The binder covers a patch of the pimeloyl-ACP methyl ester carboxylesterase from Actinomycetota that takes in a strand, nearby loops and two helices bearing acidic side chains. The binder is a nanobody, and each chain is numbered sequentially rather than by an antibody scheme. Every structure and binding outcome here is computed, with nothing measured.

Target: MSTFLLLHGGGGVQTMSGFGDLLAERTQSRVMLPTHPGFGGTPRSAGVTTVADLAASYVEMLDELDLTDVTVIGNSFGGWLAAEIALRKSPRVTGVAIVDGIGIEVDGHPLTDVSGLSPAELRTYSFHDPAKLPVPPSAGGPSPDVQALLAYTGPTMSDPTLLERLGDIDVPVHVVWGESDRIADPEYGKAYAAAIPRSTYTLLPATGHLPQLETPELLLAAVLS

Starting nanobody: QVQLVESGGGLVQAGDSLRLACAASGIRLSYLDMGWFRQAPGKEREYIARINTVGNSTYYADSVKGRYTISRDNAKNTAYLQMNSLKPEDTANYYCAADISFPLSKWEKSFDYWGQGTQVTVSS

Folding the sequences together gives this model.
């Protein structure tokens, strides 16, 4: 039985739970969606401070659970995690999907600095059609999830060594990108795919930074192809 | 080998409280959702509670909601069921269970690992 490991981005575990249900129902596979330590009000793990550390901890989890034939699907920050997991060469991981990922640095295509955006602006940068998605309740004060994210990624949300290191990935990788992603644009996504030897690049029409929320059926088709 | 071992069962009076523990070995509970089931004599097993891996989302069956509290201590590799205001109809064999599977928006009754059970008897 295939296992899918879903890795959420900065929006938290709830941004992938619906897709996890869809994936489990459609594939009859085991689907895991862990909450990254520090997200959702949970404490950080001692000694797990970088994206690379967190990736190592997920490989350790796969070892302890004795899981095999694992496909790792990561969105945004989770896409960076998926790449770092692939770079660890675990024999348990046999495929990866990077969905609107971050973590690389691409000349001429910087990540959008979201710190200066209002909530309404952030929605327009993140979604092709934000009017079709529920408006989340307003949060009082700074989100712990934002603090947890930045603690892992640093302020640039990137690692200058990652783009070159992607060449060492030796499993199949689906690089899947929303056409309307204004956080990490599609050319950023093409650079991700171009750096990975055994990759495909799929551009999703009418889709922003969070395909699992906005166009889950398109994402499903791309991941299973 | 993964093992789940329940403890804390026994004979109590109606209105009493009891705390069950589920200790795991061979696996870290922090990777797993935890659940509790009970089975009274001659009845089908009842799914009564679930807690996600990090402890911030829970499910309770209507029969126990407001009286039972599921919790976990991942550092001790143990899950708990606090049972308050016990009634004779709560008399059952209580099982802990663990589930590798997600998703969070769906409370599945299918679990990968099971304990042997601990008896709780509530006299009137």
């Amino acid at each position: 039985m295939s296992t899918f490991l879903l890795l959420h981005g900065g929006g938290g575990v709830q941004t992938m739970s619906g897709f996890g249900d869809l994936l489990a129902e459609r594939t009859q596979s085991r689907v895991m969606l862990p909450t990254h330590p520090g997200f959702g009000g949970t404490p950080r793990s001692a000694g797990v401070t970088t994206v690379a550390d967190l990736a190592a901890s997920y490989v350790e989890m796969l070892d302890e659970l004795d899981l095999t034939d694992v496909t790792v699907i990561g969105n945004s920050f989770g896409g960076w995690l998926a790449a770092e997991i692939a770079l660890r060469k675990s024999p348990r991981v046999t495929g990866v999907a990077i969905v609107d990922g971050i973590g690389i640095e691409v000349d001429g295509h910087p990540l959008t600095d979201v710190s200066g955006l209002s909530p309404a602006e952030l929605r327009t940068y993140s979604f092709h059609d934000p009017a079709k998605l529920p408006v989340p309740p307003s949060a009082g004060g700074p989100s712990p999830d934002v603090q947890a994210l930045l603690a892992y990624t640093g302020p640039t949300m990137s690692d200058p060594t990652l783009l070159e290191r992607l060449g060492d990935i030796d499993v199949p990788v689906h690089v899947v990108w929303g056409e309307s992603d204004r956080i990490a644009d599609p050319e950023y996504g093409k650079a991700y795919a171009a750096a990975i030897p055994r990759s495909t690049y799929t551009l999703l029409p009418a889709t922003g930074h969070l395909p699992q929320l906005e166009t889950p059926e398109l994402l499903l088709a791309a991941v299973l192809s | 080998q993964v093992q789940l071992v329940e403890s804390g069962g026994g004979l109590v009076q109606a209105g009493d409280s009891l705390r069950l523990a589920c200790a795991a070995s061979g696996i870290r509970l922090s990777y797993l959702d935890m659940g509790w089931f009970r089975q009274a004599p001659g009845k089908e097993r009842e799914y009564i509670a679930r807690i996600n891996t990090v402890g911030n989302s829970t499910y309770y069956a209507d029969s126990v909601k407001g009286r039972y509290t599921i919790s976990r201590d991942n550092a001790k590799n143990t899950a708990y069921l606090q049972m308050n205001s016990l009634k004779p109809e709560d008399t059952a064999n209580y099982y802990c269970a663990a589930d590798i599977s997600f998703p969070l928006s769906k409370w599945e009754k299918s679990f990968d690992y099971w304990g042997q059970g601990t008896q709780v008897t509530v006299s009137s």

Each variant mutates the incumbent, the best nanobody so far, beginning with this one.

## Variant 1

Are leucine in place of Tyr31, threonine in place of Asn56 and asparagine in place of Asp112 expected to enhance or reduce affinity?

Prediction: Reduce it greatly. In the incumbent, Tyr31 of CDR1 rests against the target's helical Met61, Glu64 and Leu65, Asn56 hydrogen-bonds to the backbone of target Gly40, and Asp112 forms a salt bridge with target Arg30. The variant has no reliable pose, so no single mutation can be blamed.

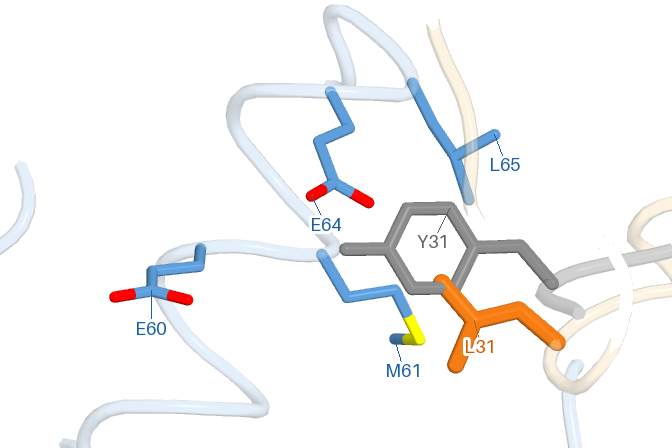
Leucine (orange) in place of Tyr31 (gray), with target Glu60, Met61, Glu64 and Leu65 (blue). Throughout, dashed lines are the polar contacts of just the one model drawn; the text counts only contacts that most of the models share.

## Variant 2

In brief, what effect should valine in place of Leu32 and arginine in place of Trp107 have on binding?

Prediction: Diminished binding. Leu32 only grazes target Leu65 and valine makes no lasting contact, nor does either residue at 107. The binder's Ile100 loses its packing against target Met32, suggesting an indirect effect.

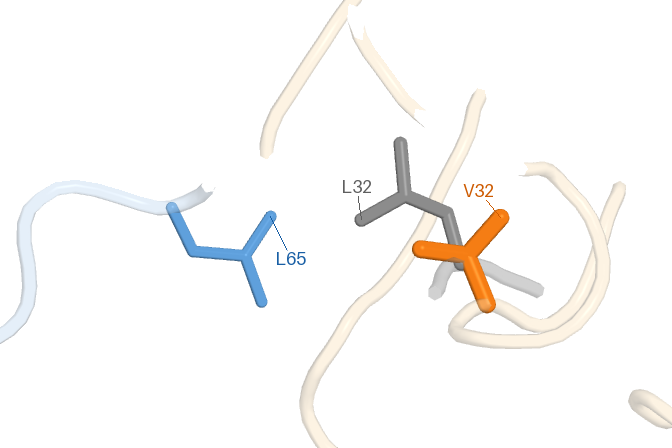
Valine in place of Leu32, with target Leu65.

## Variant 3

Is a variant with glutamine in place of Arg28, arginine in place of Tyr31 and leucine in place of Val54 an upgrade or a downgrade?

Prediction: A large downgrade, with no dependable placement. Neutral glutamine cannot reproduce Arg28's salt bridges to target Glu60 and Glu64. Tyr31's ring also goes, and Val54's fit against target Thr35 and Thr42 may suffer.

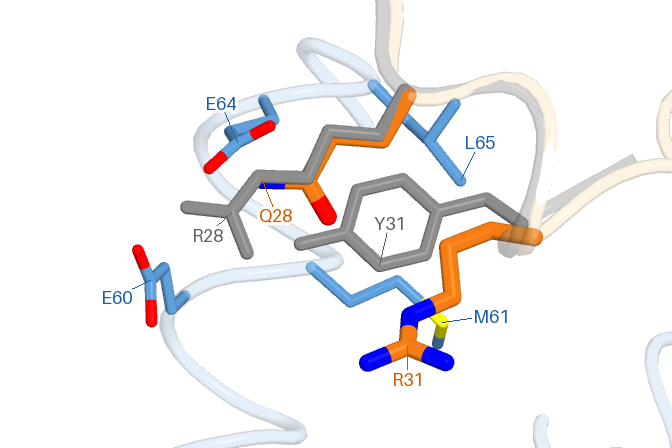
Arginine in place of Tyr31 and glutamine in place of Arg28, overlaid on the earlier pose, with target Glu60, Met61, Glu64 and Leu65.

## Variant 4

Which way do threonine in place of Phe102, glycine in place of Ser105 and tyrosine in place of Phe111 shift affinity?

Prediction: Neither way; affinity is likely about unchanged. Threonine gives up Phe102's packing against target Ser17, Met32 and Leu33 but keeps the backbone hydrogen bond to target Val31. Glycine loses Ser105's hydrogen bond to target Asp21, and position 111 remains without lasting contact. The lost interactions appear dispensable.

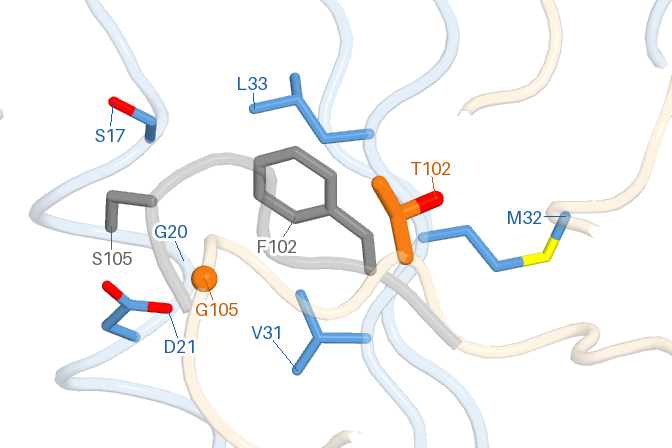
Threonine in place of Phe102 and glycine in place of Ser105, with target Ser17, Asp21, Val31, Met32 and Leu33.

## Variant 5

Would skipping threonine in place of Phe102, valine in place of Pro103 and glycine in place of Ser105 mean missing a better binder?

Prediction: Yes, binding improves, and this becomes the incumbent. Where Pro103 only brushes target Asp21, valine nestles against target Gly20, Asp21 and Val31. Ser105's bond goes, but the binder's Ser101 and Thr102 gain hydrogen bonds to the target backbone at Val31 and Leu33, respectively. Comparison with variant 4 points to valine, whose branched shape favors an extended backbone, though position 111 also differs.

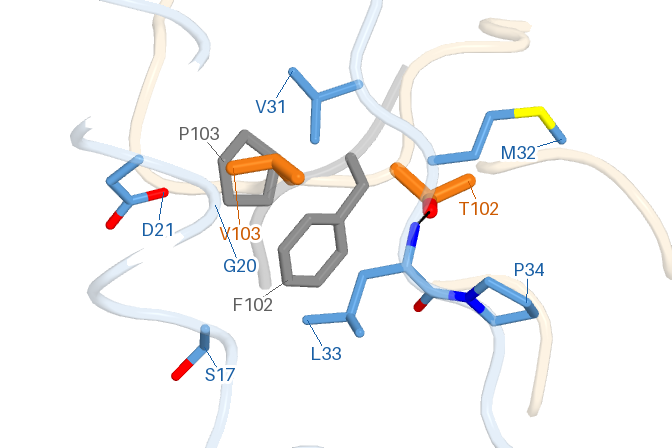
Threonine in place of Phe102 and valine in place of Pro103, with target Gly20, Asp21, Val31 and Leu33.

## Variant 6

Is binding preserved with valine in place of Tyr31 and tryptophan in place of Tyr113?

Prediction: No, it falls sharply, and the pose is uncertain. The incumbent's Tyr31 now hydrogen-bonds to target Glu64 as well as covering that helix, whereas Tyr113 scarcely reaches target Leu65. Losing Tyr31 is the likelier cause.

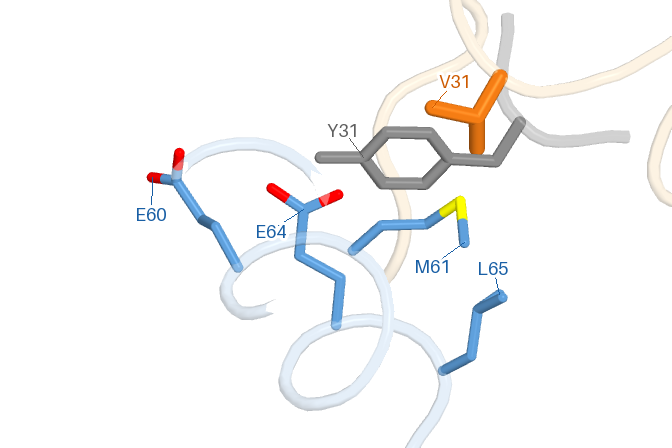
Valine in place of Tyr31, with target Met61, Glu64 and Leu65.

## Variant 7

Are methionine in place of Ile27 and tyrosine in place of Val103 expected to enhance or reduce affinity?

Prediction: Reduce it. Methionine still meets target Leu65, and tyrosine still meets target Gly20, Asp21 and Val31, so the contacts do not explain the decline. Compact, branched side chains may simply fit better.

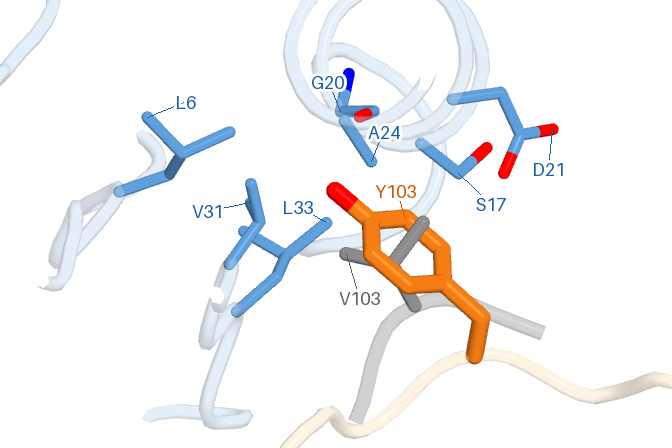
Tyrosine in place of Val103, with target Gly20, Asp21 and Val31.

## Variant 8

What effect should tyrosine in place of Leu32, proline in place of Ile100 and isoleucine in place of Val103 have on binding?

Prediction: Greatly diminished binding, with no trustworthy pose. Ile100 lies against target Arg30, Met32, Leu65 and Leu67, and proline could spoil that packing and bend CDR3. Added bulk at binder positions 32 and 103 may also contribute.

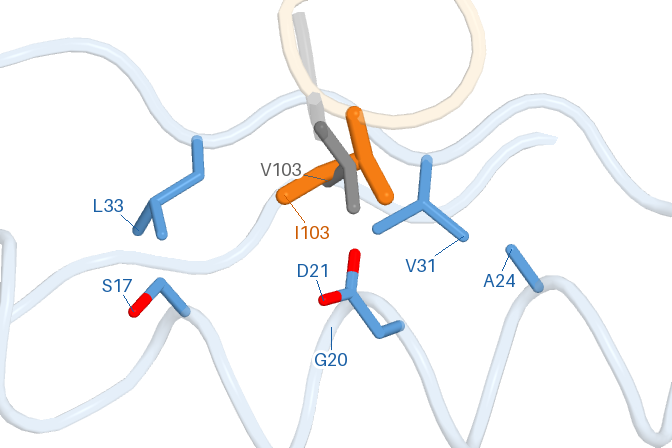
Isoleucine in place of Val103, with target Gly20, Asp21 and Val31.

## Variant 9

Is lysine in place of Tyr31, with tyrosine in place of Gly105, an upgrade or a downgrade?

Prediction: A steep downgrade, without a settled pose. Lysine might seem suited to the acidic helix, but it lacks a flat ring to cover target Met61 and Leu65. Gly105 has no lasting contact to lose, though tyrosine could distort its loop.

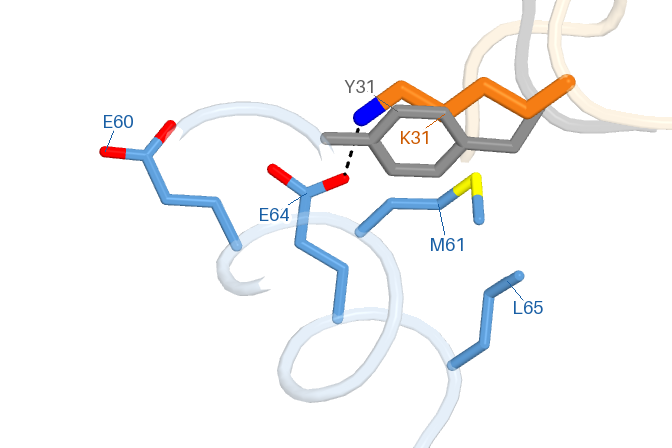
Lysine in place of Tyr31, with target Glu60, Met61, Glu64 and Leu65.

## Variant 10

Which way do histidine in place of Arg28, valine in place of Tyr31 and methionine in place of Thr102 shift affinity?

Prediction: Far downward. No reliable pose emerges, and each mutation could cost a polar interaction: histidine is mostly uncharged, valine has no hydroxyl for target Glu64, and methionine has none for the backbone of target Leu33.

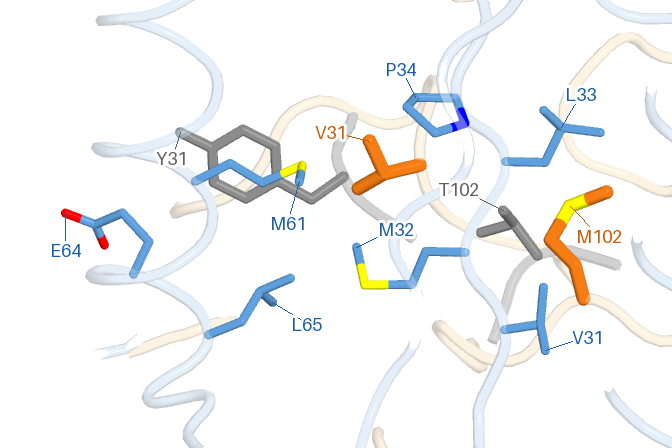
Valine in place of Tyr31 and methionine in place of Thr102, with target Val31, Leu33, Met61, Glu64 and Leu65.

## Variant 11

Would skipping valine in place of Ile27, proline in place of Tyr31 and isoleucine in place of Leu104 mean missing a better binder?

Prediction: No, binding declines severely, and placement is unclear. Ile27 and Tyr31 both lean on target Leu65, so shrinking them plausibly uncovers that hydrophobic spot. Leu104 only skims target Asp21.

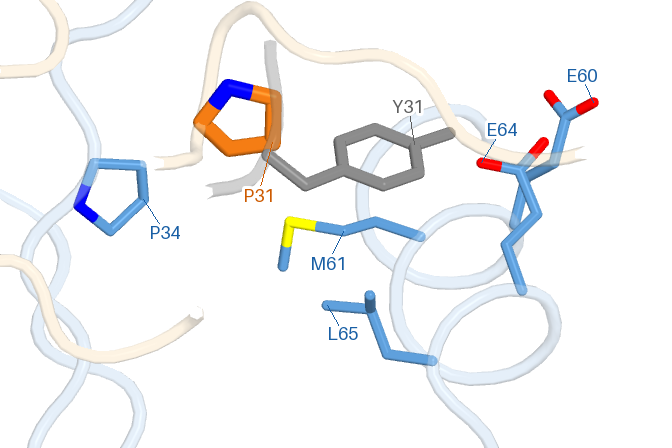
Proline in place of Tyr31, with target Pro34, Met61, Glu64 and Leu65.

## Variant 12

Is binding preserved with proline in place of Tyr31 and asparagine in place of Asp112?

Prediction: No, it is much reduced, leaving no convincing pose. Proline removes the ring that covers the target helix, while asparagine removes the charge that pairs with target Arg30. Either loss could matter.

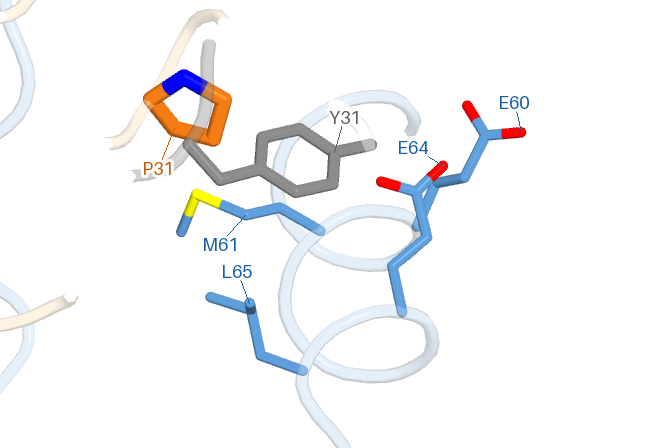
Proline in place of Tyr31, with target Met61, Glu64 and Leu65.

## Variant 13

Are tyrosine in place of Ser101 and tyrosine in place of Lys106 expected to enhance or reduce affinity?

Prediction: Reduce it greatly. Tyr101 still touches target Arg30 and adds a hydrogen bond to it, but binder positions 101 and 102 lose their bonds to the backbone of target Val31. Tyr31's bond to target Glu64 and Ile100's contact with target Leu67 also vanish. Neither residue at 106 makes lasting contact, so bulk at 101 may be prying CDR3 off the strand.

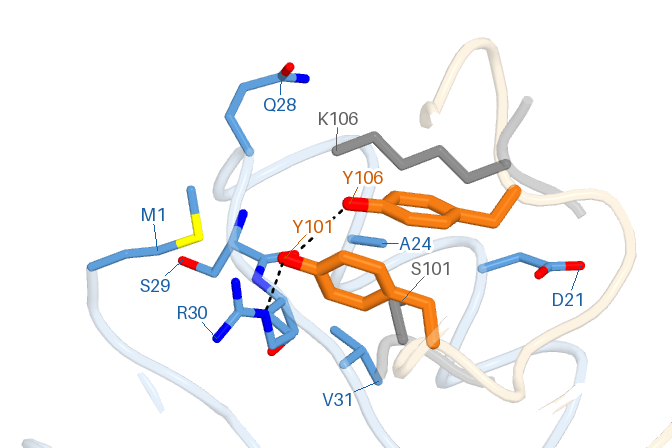
Tyrosines in place of Ser101 and Lys106, with target Ser29, Arg30 and Val31.

## Variant 14

What effect should histidine in place of Tyr31, serine in place of Val103 and methionine in place of Tyr113 have on binding?

Prediction: Much weaker binding, with the pose unresolved. Histidine is aromatic but shorter than tyrosine, and serine offers less nonpolar surface to target Gly20 and Val31. Tyr113 has little contact to lose.

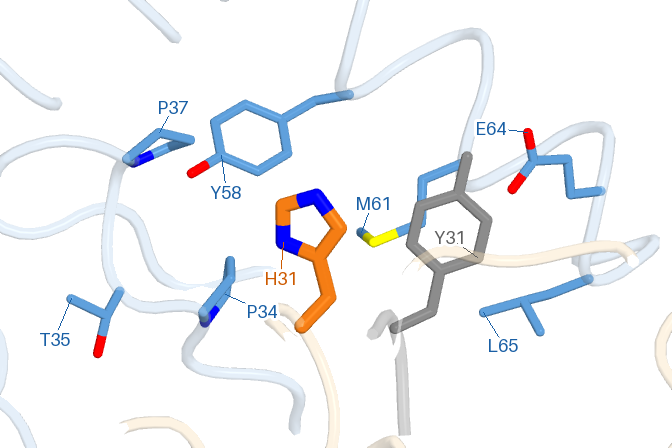
Histidine in place of Tyr31, with target Met61, Glu64 and Leu65.

## Variant 15

Is isoleucine in place of Val54, with glutamate in place of Asp112, an upgrade or a downgrade?

Prediction: A sideways move, so the incumbent stays. Isoleucine reaches target Thr35 as well as Thr42, and glutamate maintains the salt bridge to target Arg30. Both mutations lengthen a side chain while conserving its chemistry.

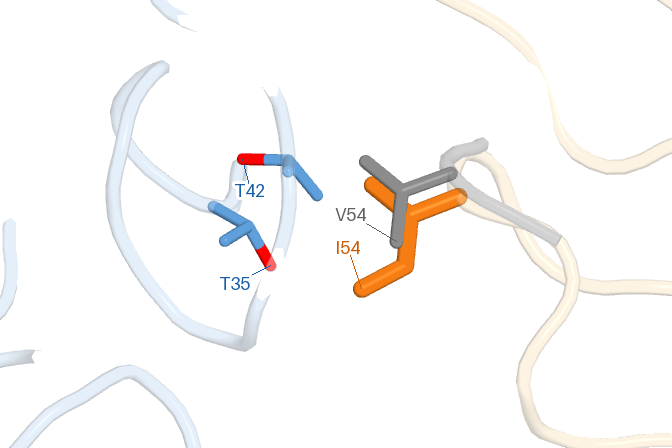
Isoleucine in place of Val54, with target Thr35 and Thr42.

## Variant 16

Which way do proline in place of Leu104 and arginine in place of Trp107 shift affinity?

Prediction: Upward, and this becomes the incumbent. Proline drops Leu104's faint contact with target Asp21, and arginine just reaches target Ser29, where tryptophan has no lasting contact. The binder's Val103, however, gains a backbone hydrogen bond to target Val31. Proline may stiffen CDR3 in a shape that pairs with the strand. Arginine also appears in the poorer variant 2, but neither mutation is tested alone.

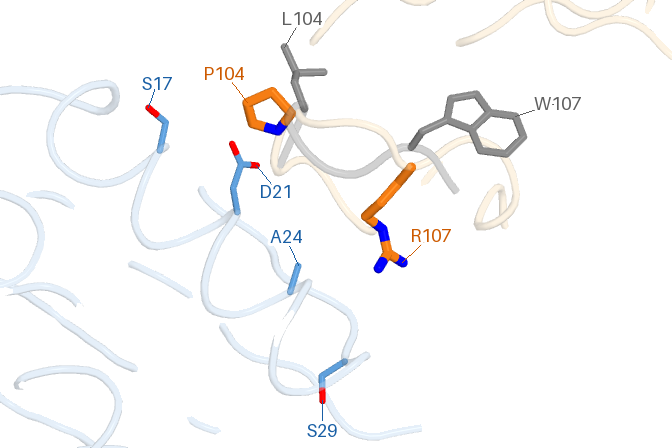
Proline in place of Leu104 and arginine in place of Trp107, with target Asp21 and Ser29.

## Variant 17

Would skipping threonine in place of Ile100, serine in place of Thr102 and glutamate in place of Asp112 mean missing a better binder?

Prediction: No, binding declines. Thr100 hydrogen-bonds to target Arg30 and still touches Leu65, but loses target Met32 and Leu67. Ser102 loses the bond to target Leu33, and Val103 its backbone bond to target Val31. Glutamate keeps its salt bridge, as in variant 15, making the other mutations the likelier causes.

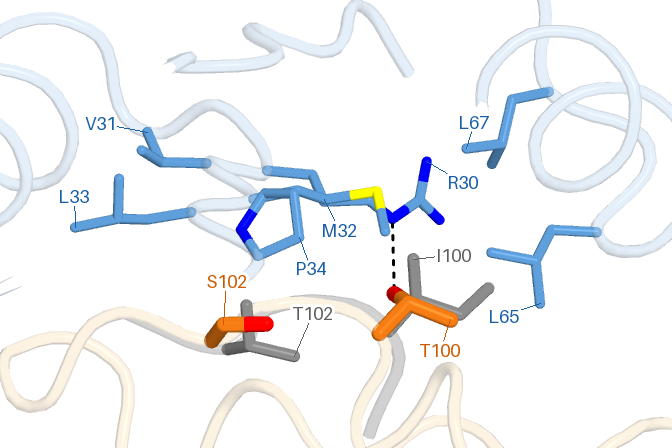
Threonine in place of Ile100 and serine in place of Thr102, with target Arg30, Met32, Leu33, Leu65 and Leu67.

## What the target favors

The best design is variant 16, predicted to bind far better than the start. It carries Thr102, Val103 and Gly105 from variant 5, plus Pro104 and Arg107.

Final nanobody: QVQLVESGGGLVQAGDSLRLACAASGIRLSYLDMGWFRQAPGKEREYIARINTVGNSTYYADSVKGRYTISRDNAKNTAYLQMNSLKPEDTANYYCAADISTVPGKREKSFDYWGQGTQVTVSS

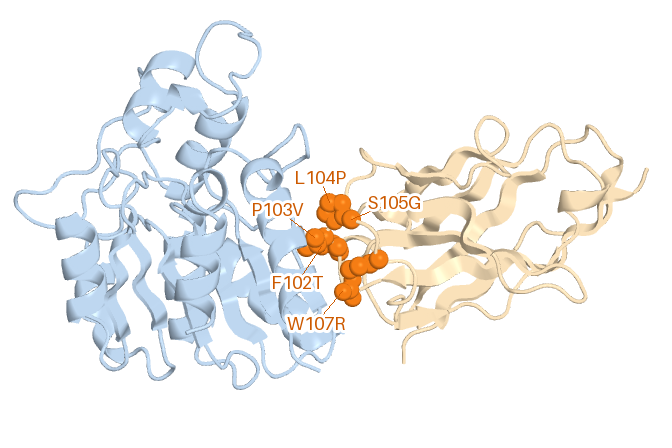
The final complex, with the target pale blue, the binder pale orange and side chains that differ from the start as orange spheres.

The predictions favor a CDR3 that hydrogen-bonds along the target backbone at Val31 and Leu33, since both improvements add such bonds. They prefer hydrophobic isoleucine at binder position 100, small serine at 101, threonine at 102 and compact valine at 103, possibly braced by proline at 104.

Against the target helix from Glu60 to Leu65, they favor keeping the binder's hydrophobic Ile27, positive Arg28 and aromatic, hydrogen-bonding Tyr31. Every variant lacking Tyr31 fares far worse, although each carries other mutations too. Either acidic residue at binder position 112 can pair with target Arg30, and position 54 appears to accept valine or isoleucine. The predictions argue against replacing Tyr31, neutralizing the salt bridges, adding large rings at 101 or 103, and putting proline or threonine at 100.